The target was a glycosidase from the Terrabacteria group.

Target sequence: MKEPAIERLGVVMEPLEGVKREAGGVLNPGGARGPDGELYLFPRLVEAPNYSRIGIARVVFDGDRPVGVERLGCALEPATTFERNGRTAGCEDPRVSFIAELGLYVMVYAAYGPRGPRLALAVSEDCLNWRRLGPVLFAYEERWEADFNLFDNKDAFFFPQPVPDPDGEPALALVHRPDFDVGGSEPFVTLPRGITEQRPGMWISYVSLRSARRAPSALVHARKHRPLAFSKHPWEKVKIGGGTPPVLTPHGWLVIYHGVTGRMVRNLDHQPRVRYCAGVMVLDVRDPLRVLYRSEKPILEPEGEEESKGVVDNVVFPTALDPRSGGIMDVYYGMADTRIGAARLRVAEE

Starting minibinder sequence: MLREKLKKLSSVEAAKEILKLFSKAFYDNLKPPEEVTDEDMDLLFQFVKELREIYEKYIDDEDFVDKIVDLFEKYRKLLEERR

Here is the predicted structure of the unmutated complex.
């Protein structure tokens, strides 16, 4: 695959002045085309000191160019004990996939509660009305001698259609990014057996297609955990994580992911010395654990004031792709944890 | 014996081992995966919370291993009572 081209389209959503629930930023939106063909974003909305909701916004286009949003309220307000934490609460950083086999939009978000960030699911038939399914529950598998339910986890999304699992069976697949924290607050929790990489990286786990067809609640039961990718290049040397849900292309499953460099400072809410960039992976349709293409350099780096200065400086954080036509797709991404931008990605069909 | 096995390890390694042993016991006695709810996981998360409290307070104590074995046996009994 040739290196994809990307062009910035500008800011599409900023915090409204005087609106308390947006005063800490609007960022990191999930996205999906609804049954009406409209493009919906599901931004994280931050109220001080650090209370996050997931909103709903319809993208406004001028011709084929996204130019702004119409706010439609909230998809999720933190309500359950697994996503409330005293003075803070978090339904954070959602990704949304339409799973045609189920006829459902599936949101995966970071639920920030007393146990730290855990993955949780919600579903919708129309992008407007959302119901919770609860936290993801990872099967305990003796091969790993580690319990994935005990780790912080973020940056997750489903594939939009069944893919082969490690046994060759059709399944619904969840990309996620566990943080094993092997020197942090849980020193008695170990890396999965045979895994020596301590930096957070991307994994795939699988949900039974048959079970999910009977009841959407089965989507929370993830199994057959396999590593996908770890940090490799200097621009992503601190950690990587999933960005945008997969889009099928002639080259395979296209995923935009993020990579972090700089210096993480333990126990700070807003990291002063980090740099978040984005790259592309293409995964094999016959086995999504096979990476067919991976960016050697970022396709998107913090640039200009809107991406370099904000609540967290130097962040571009892609979270949604909107396929267009002719190998074109629009990327929606968080800018410095403060606002939302769009960029146009062009993938050669050859 | 569990206590004797763990006393051969460093306190950190003993804590790692006892969590592995409890996790296996917990999941061996859990419902089929498709039936598990978040509430069914409460006993495991409570064990981990108490293990962390013992770890933070007593990691350097001579009786650290005895304390985590006592915790394990308390929670293993609770698992048996749920059967």
């Amino acid at each position: 695959m040739k290196e994809p081209a990307i062009e910035r389209l500008g800011v599409v959503m900023e915090p409204l002045e005087g609106v308390k629930r947006e005063a800490g930023g609007v960022l990191n939106p999930g996205g999906a085309r609804g049954p009406d063909g409209e493009l919906y974003l599901f931004p994280r909305l931050v109220e001080a000191p650090n209370y996050s909701r997931i909103g709903i916004a319809r993208v406004v286009f001028d011709g084929d160019r996204p130019v702004g949003v119409e706010r439609l309220g909230c998809a999720l307000e933190p309500a359950t004990t697994f996503e409330r934490n005293g003075r803070t609460a978090g339904c954070e950083d959602p990704r949304v996939s339409f799973i045609a086999e189920l006829g459902l939009y599936v949101m995966v978000y970071a639920a920030y509660g007393p146990r730290g960030p855990r993955l949780a699911l919600a579903v919708s038939e129309d992008c407007l009305n959302w119901r919770r399914l609860g936290p993801v529950l990872f099967a305990y598998e003796e091969r790993w001698e580690a319990d994935f339910n005990l780790f912080d986890n973020k940056d997750a999304f489903f594939f939009p259609q069944p893919v082969p699992d490690p046994d060759g069976e059709p399944a619904l697949a969840l990309v996620h990014r566990p943080d094993f924290d092997v020197g942090g607050s849980e020193p008695f929790v170990t890396l999965p057996r045979g895994i020596t990489e301590q930096r957070p990286g991307m994994w795939i786990s699988y949900v039974s297609l048959r079970s999910a067809r009977r009841a959407p609640s089965a989507l929370v039961h993830a199994r057959k955990h396999r590593p996908l990718a770890f940090s490799k290049h200097p621009w992503e040397k601190v950690k990587i994580g999933g960005g945008t849900p997969p889009v099928l292309t002639p080259h395979g499953w296209l995923v935009i992911y993020h990579g972090v460099t700089g210096r993480m400072v333990r126990n700070l809410d807003h990291q002063p010395r980090v740099r978040y960039c984005a790259g592309v992976m293409v995964l094999d349709v016959r086995d999504p654990l096979r990476v067919l293409y991976r960016s050697e350099k970022p396709i998107l780096e913090p640039e200009g004031e809107e991406e370099s200065k904000g609540v967290v400086d130097n962040v571009v954080f892609p979270t949604a792709l909107d396929p267009r036509s002719g190998g074109i797709m629009d990327v929606y991404y968080g800018m410095a944890d403060t606002r939302i931008g769009a960029a146009r990605l062009r993938v050669a069909e050859e | 014996m569990l206590r004797e096995k763990l006393k051969k390890l460093s306190s950190v390694e003993a804590a790692k081992e006892i969590l592995k042993l409890f996790s296996k016991a917990f999941y061996d006695n859990l419902k089929p995966p498709e039936e598990v709810t978040d509430e069914d996981m409460d006993l495991l998360f409570q064990f981990v919370k108490e293990l962390r409290e013992i770890y933070e307070k007593y990691i350097d104590d001579e009786d650290f291993v005895d304390k985590i074995v006592d915790l394990f046996e308390k929670y293993r009994k609770l698992l048996e009572e749920r059967r």

However plausible they seem, all structures and binding effects described here were computed, not measured.

## Round 1: Pro33 and Arg52

Changing the binder's Pro33 to Glu and Arg52 to Gly gave a predicted gain. In a loop, Glu33 traded proline's backbone hydrogen bond to target His221 for one to Ser217, touched Ser211 and formed a salt bridge with Arg214. In helix 3, Gly52 gave up a salt bridge to target Glu186. The new charge pair may have outweighed that loss, though neither substitution was tested alone. Both entered the baseline.

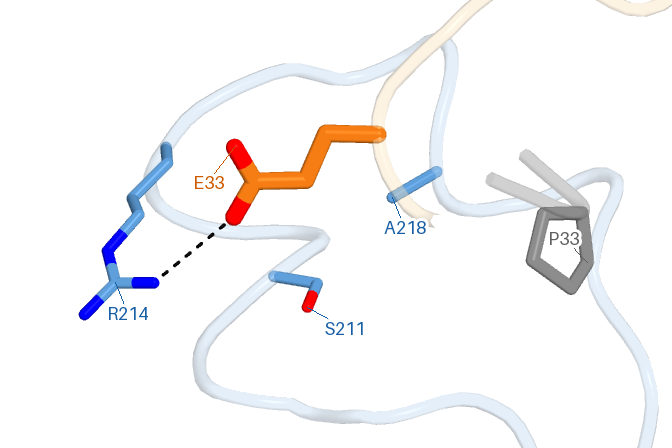
Pro33 to Glu beside target Ser211 and Arg214, with the old binder laid onto the new pose, the old side chain gray, the new one orange and target residues blue. Only one of the repeated predictions is pictured each time, with dashes for its possible hydrogen bonds; the text follows the consensus of the predictions, so the two can differ.

## Round 2: Phe45

With Phe45 to Tyr, the modelled interface improved. This helix 3 ring still lay against target Arg115 and Leu150, and now also hydrogen-bonded to Arg118 and the Asn149 backbone. The added hydroxyl probably suited the polar rim of this site. Tyr45 was kept.

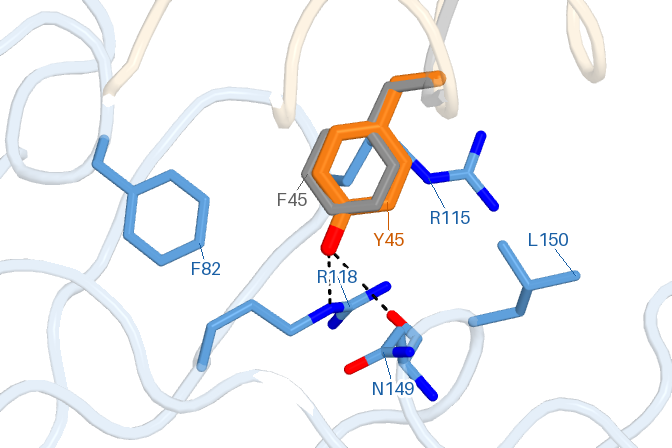
Phe45 to Tyr among target Arg115, Arg118, Asn149 and Leu150.

## Round 3: Glu35, Tyr45 and Leu51

Glu35 to Ala, Tyr45 to Thr and Leu51 to Phe made a far poorer predicted binder, and the baseline stood. Thr45 still touched target Arg115 but lost Leu150 and both hydrogen bonds. Ala35 met target Leu133, and Phe51 stayed on target Phe188, although binder Ala15 and Lys16 left that ring. Removing the large side chain at 45 was a likely cause, possibly compounded by crowding at 51.

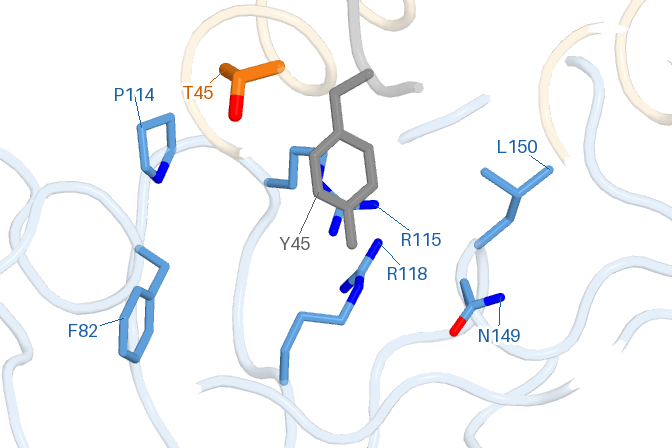
Tyr45 to Thr with target Arg115, Arg118, Asn149 and Leu150.

## Round 4: Val12, Leu30 and Phe72

Val12 to Leu, Leu30 to Phe and Phe72 to Tyr were predicted to improve binding. In helix 2, Leu12 rested on target Pro187 and Phe188, where valine had only grazed the proline. Loop residue Phe30 kept target Leu137 and added His221, while Tyr72 in helix 4 made no lasting target contact. Broader nonpolar packing may have offset the loss of backbone hydrogen bonds from binder Lys31 and Pro32 to His221. All three were carried forward.

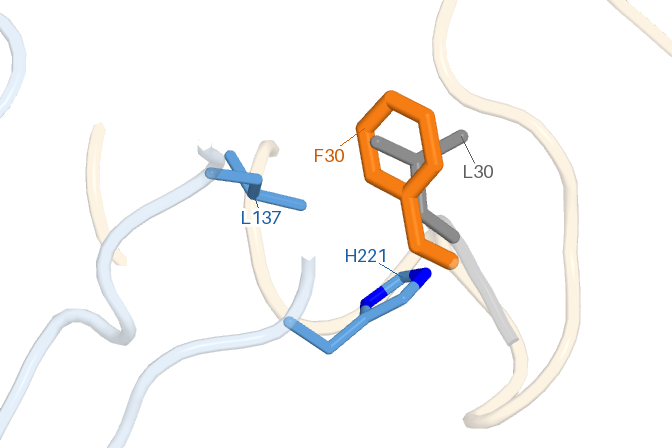
Leu30 to Phe beside target Leu137 and His221.

## Round 5: Lys20 and Leu44

Lys20 to Leu with Leu44 to Phe brought a large predicted loss. In helix 2, Leu20 stayed against target Tyr140 but lost Thr190 and could not replace lysine's salt bridge to Glu145. In helix 3, Phe44 kept target Leu150, while binder Tyr45 lost it. Both the missing charge and the extra bulk may have contributed, and neither substitution was kept.

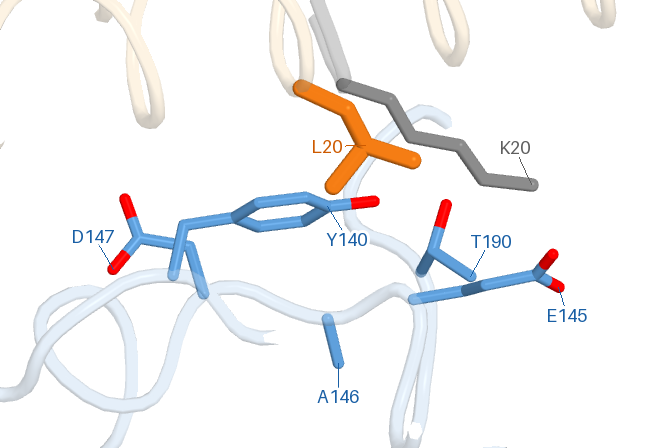
Lys20 to Leu near target Tyr140, Glu145 and Thr190.

## Round 6: Glu35

Glu35 to Asp left predicted binding about the same. Either acid only brushed target Ser217, so shortening this loop side chain apparently had little to disturb. The baseline retained Glu35.

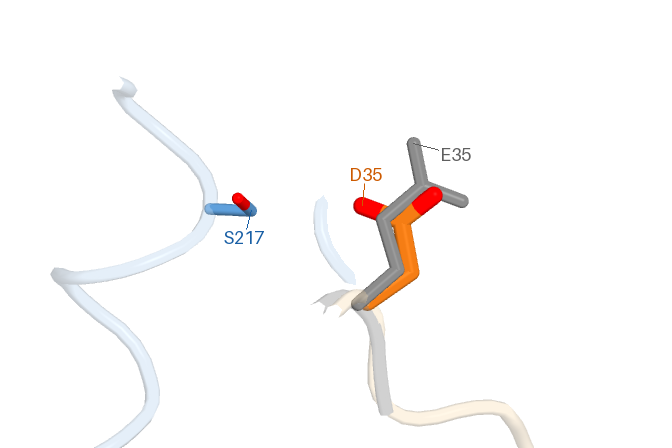
Glu35 to Asp beside target Ser217.

## Round 7: Leu44 and Tyr55

After Leu44 to Tyr and Tyr55 to Phe, the modelled interface deteriorated. Tyr44 kept target Leu150 and gained a hydrogen bond to Asp147, and Phe55 preserved the packing on target Pro187 and Phe188. Elsewhere, binder Lys20 switched from target Glu145 to Glu142, and binder Met41 left target Leu137. As in round 5, a ring at 44 may have unsettled its neighbours, despite new polar contacts. The pair was dropped.

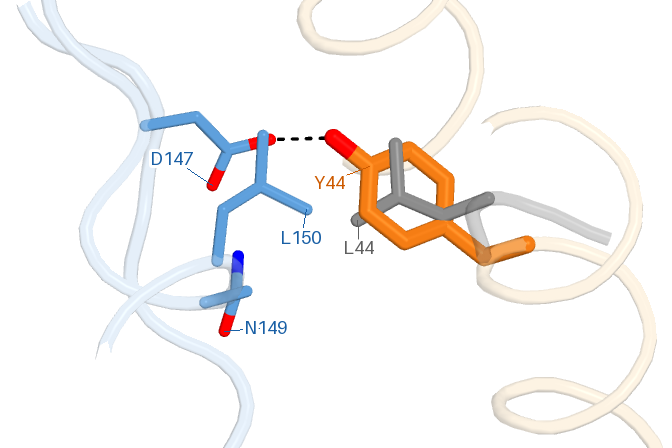
Leu44 to Tyr with target Asp147, Asn149 and Leu150.

## Round 8: Tyr27, Asp38 and Leu51

Tyr27 to His, Asp38 to Asn and Leu51 to Phe were predicted to impair binding. The smaller His27 in helix 2 held target Leu137 and Ala139 but lost Phe138. Asn38 in helix 3 exchanged hydrogen bonds to target Thr81 and the Phe82 backbone for one to Thr80. With Phe51 on target Phe188, binder Ala15 again lost that ring, hinting at crowding. The effects could not be separated, and the baseline was unchanged.

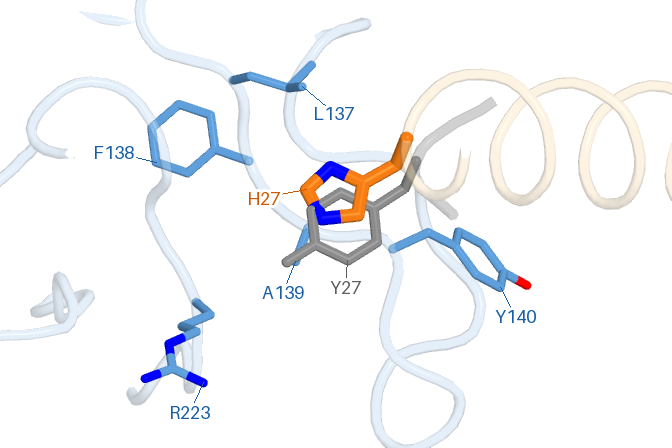
Tyr27 to His near target Leu137, Phe138 and Ala139.

## Round 9: Ala15, Lys31 and Val36

Ala15 to Gln, Lys31 to Leu and Val36 to Leu produced a much poorer predicted binder and were discarded. The variant could not be placed reliably, so its contacts offered no explanation. In the baseline, Ala15 sat against target Phe188, Val36 lay on target Leu137 and Val220, and Lys31 hardly reached target His221. Larger side chains at 15 or 36 may not have fitted.

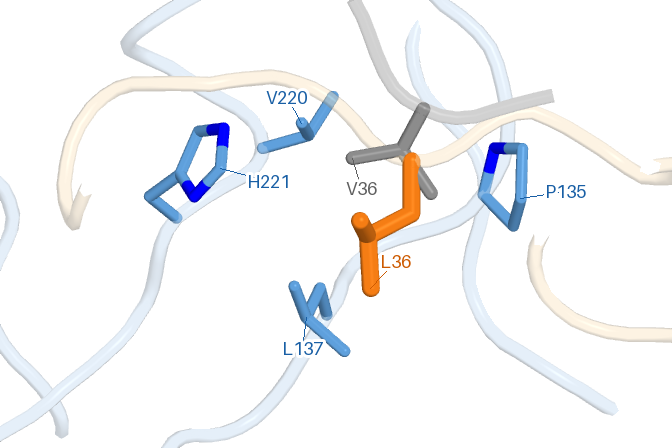
Val36 to Leu near target Leu137 and Val220, with the variant laid onto the earlier design's pose.

## Round 10: Tyr45 and Asp63

Tyr45 to Phe with Asp63 to Glu made no appreciable difference to predicted binding. Phe45 lost both hydrogen bonds but kept target Arg115 and Leu150 and added Phe82. Loop position 63 had no stable target contact either way. Read alongside rounds 2 and 3, this suggested that the ring mattered most and that the hydroxyl's benefit depended on context. The baseline kept Tyr45 and Asp63.

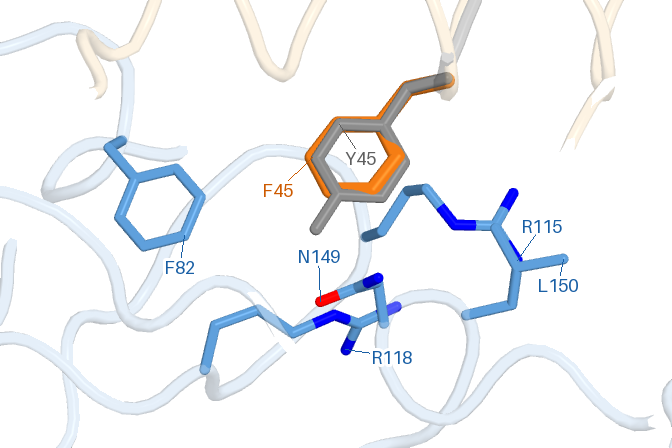
Tyr45 to Phe among target Phe82, Arg115, Arg118 and Leu150.

## Round 11: Ser23

Ser23 to Pro caused a large predicted loss. Serine had touched target Tyr140 and Asp147 and hydrogen-bonded to the latter, whereas proline kept only Tyr140. Binder Lys20 also lost target Thr190. Lacking both a hydroxyl and a backbone amide hydrogen, proline probably distorted helix 2 as well as removing a polar contact. Ser23 stayed.

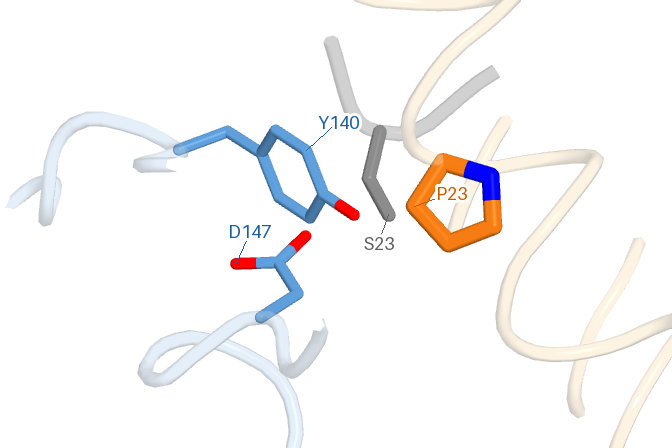
Ser23 to Pro beside target Tyr140 and Asp147.

## Round 12: Glu34

With Glu34 to Asp, the modelled interface held steady. Both loop residues made a backbone hydrogen bond to target His221, an interaction presumably indifferent to side-chain length. The substitution was not adopted.

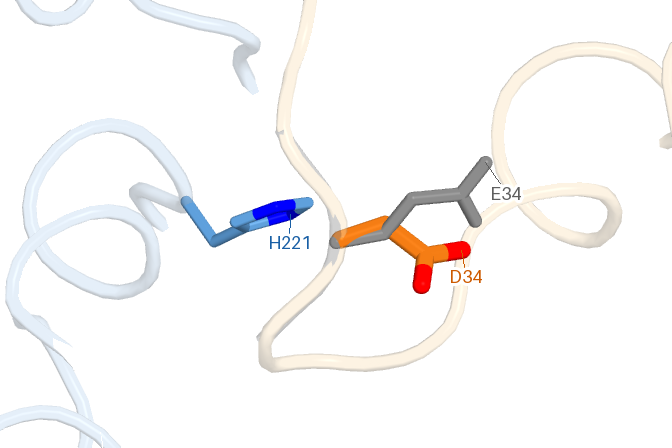
Glu34 to Asp beside target His221.

## Round 13: Leu12 and Lys16

Leu12 to Lys and Lys16 to Met yielded neither a clear predicted gain nor a loss. Lys12 kept target Pro187 but lost Phe188, while Met16, one helical turn along, kept target Phe188 and added Thr190. The effects may have cancelled, or both may have been small. The baseline remained in place.

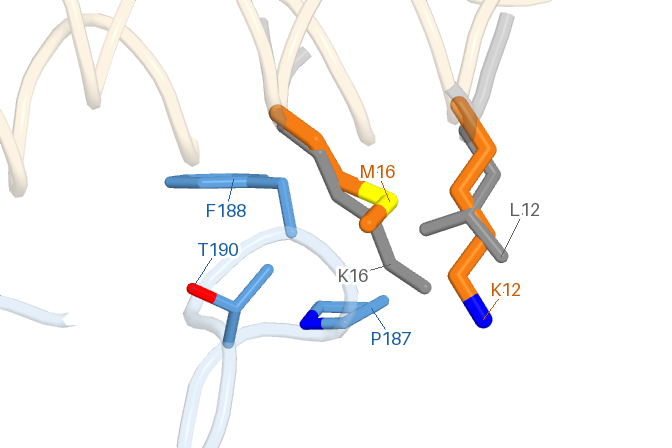
Leu12 to Lys and Lys16 to Met with target Pro187, Phe188 and Thr190.

## Round 14: Glu34 and Asp38

Glu34 to Asp with Asp38 to Gly gave a comparable predicted binder, which was not carried forward. Asp34 again held the backbone hydrogen bond to target His221. Gly38 lost the hydrogen bonds to target Thr81 and Phe82, but binder Asp42 picked up Thr81, perhaps compensating. Asp38 thus appeared dispensable despite its contacts.

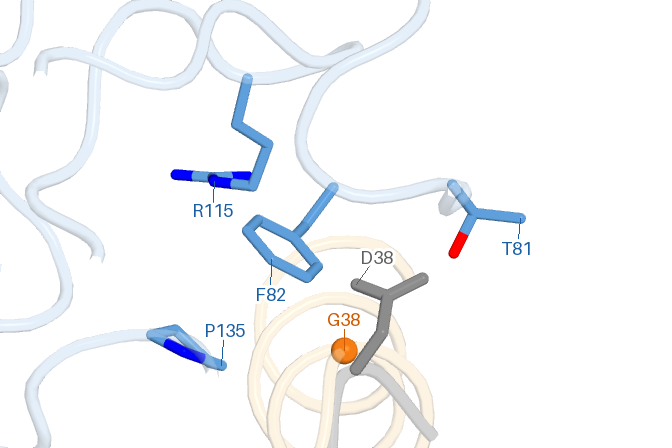
Asp38 to Gly near target Thr81, Phe82 and Pro135.

## Round 15: Lys16 and Phe26

Lys16 to His and Phe26 to Trp were predicted to impair binding severely, and were dropped. No trustworthy model of the complex emerged to show why. In the baseline, these helix 2 residues lay on target Phe188 and Leu137, respectively. Position 16 had accepted flexible methionine, so a rigid ring there, or the bulkier indole at 26, may have fitted badly.

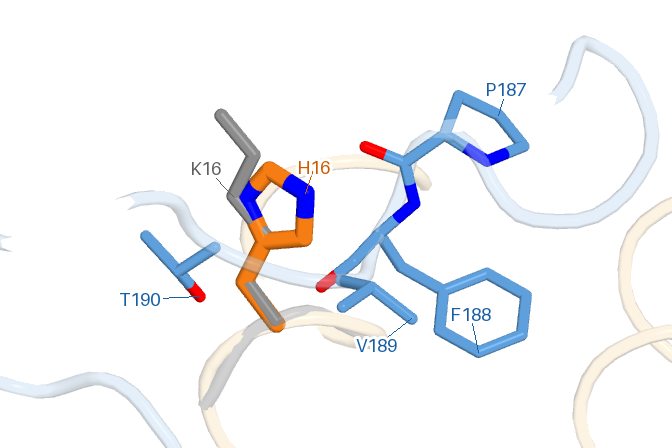
Lys16 to His near target Phe188 and Thr190, with the variant laid onto the earlier design's pose.

## The resulting design

The best design combined Pro33 to Glu, Arg52 to Gly, Phe45 to Tyr, Val12 to Leu, Leu30 to Phe and Phe72 to Tyr. It was a far better predicted binder than the start, with a confidently modelled interface.

Final sequence: MLREKLKKLSSLEAAKEILKLFSKAFYDNFKPEEEVTDEDMDLLYQFVKELGEIYEKYIDDEDFVDKIVDLYEKYRKLLEERR

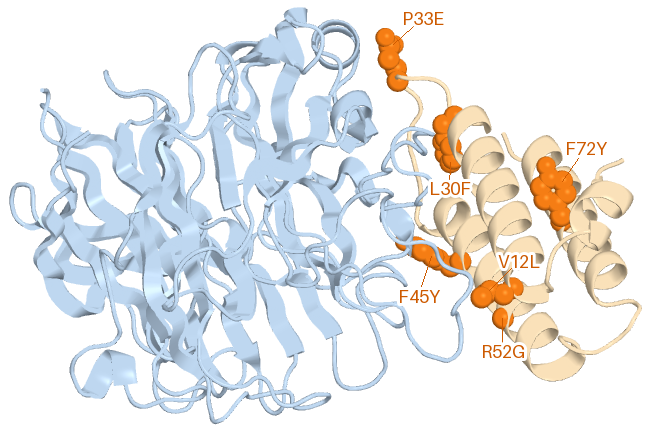
The whole final complex, with the target pale blue, the binder pale orange and side chains that differ from the start as orange spheres.

The predictions favored nonpolar cover over three parts of the target. Binder Leu12, Ala15, Leu19, Leu51 and Tyr55 surrounded target Phe188. Binder Phe26, Tyr27, Phe30, Val36 and Met41 gathered on target Leu137. Binder Leu19, Leu44, Val48 and an aromatic ring at 45 covered target Leu150, with tyrosine at 45 matching or bettering phenylalanine.

Around these patches, the favored design supplied polar partners: lysine at 20 for target Glu145, a small hydroxyl at 23 for target Asp147 and an acid at 33 for target Arg214. Binder positions 34 and 35 accepted either acid, and 38 tolerated glycine.

The clearest thing to avoid was proline at 23. Predicted losses also accompanied aromatic rings at 44 or 51, threonine at 45, leucine at 20, histidine at 16 or 27, and larger residues at 15, 26 or 36, although each of these was tried only alongside other substitutions.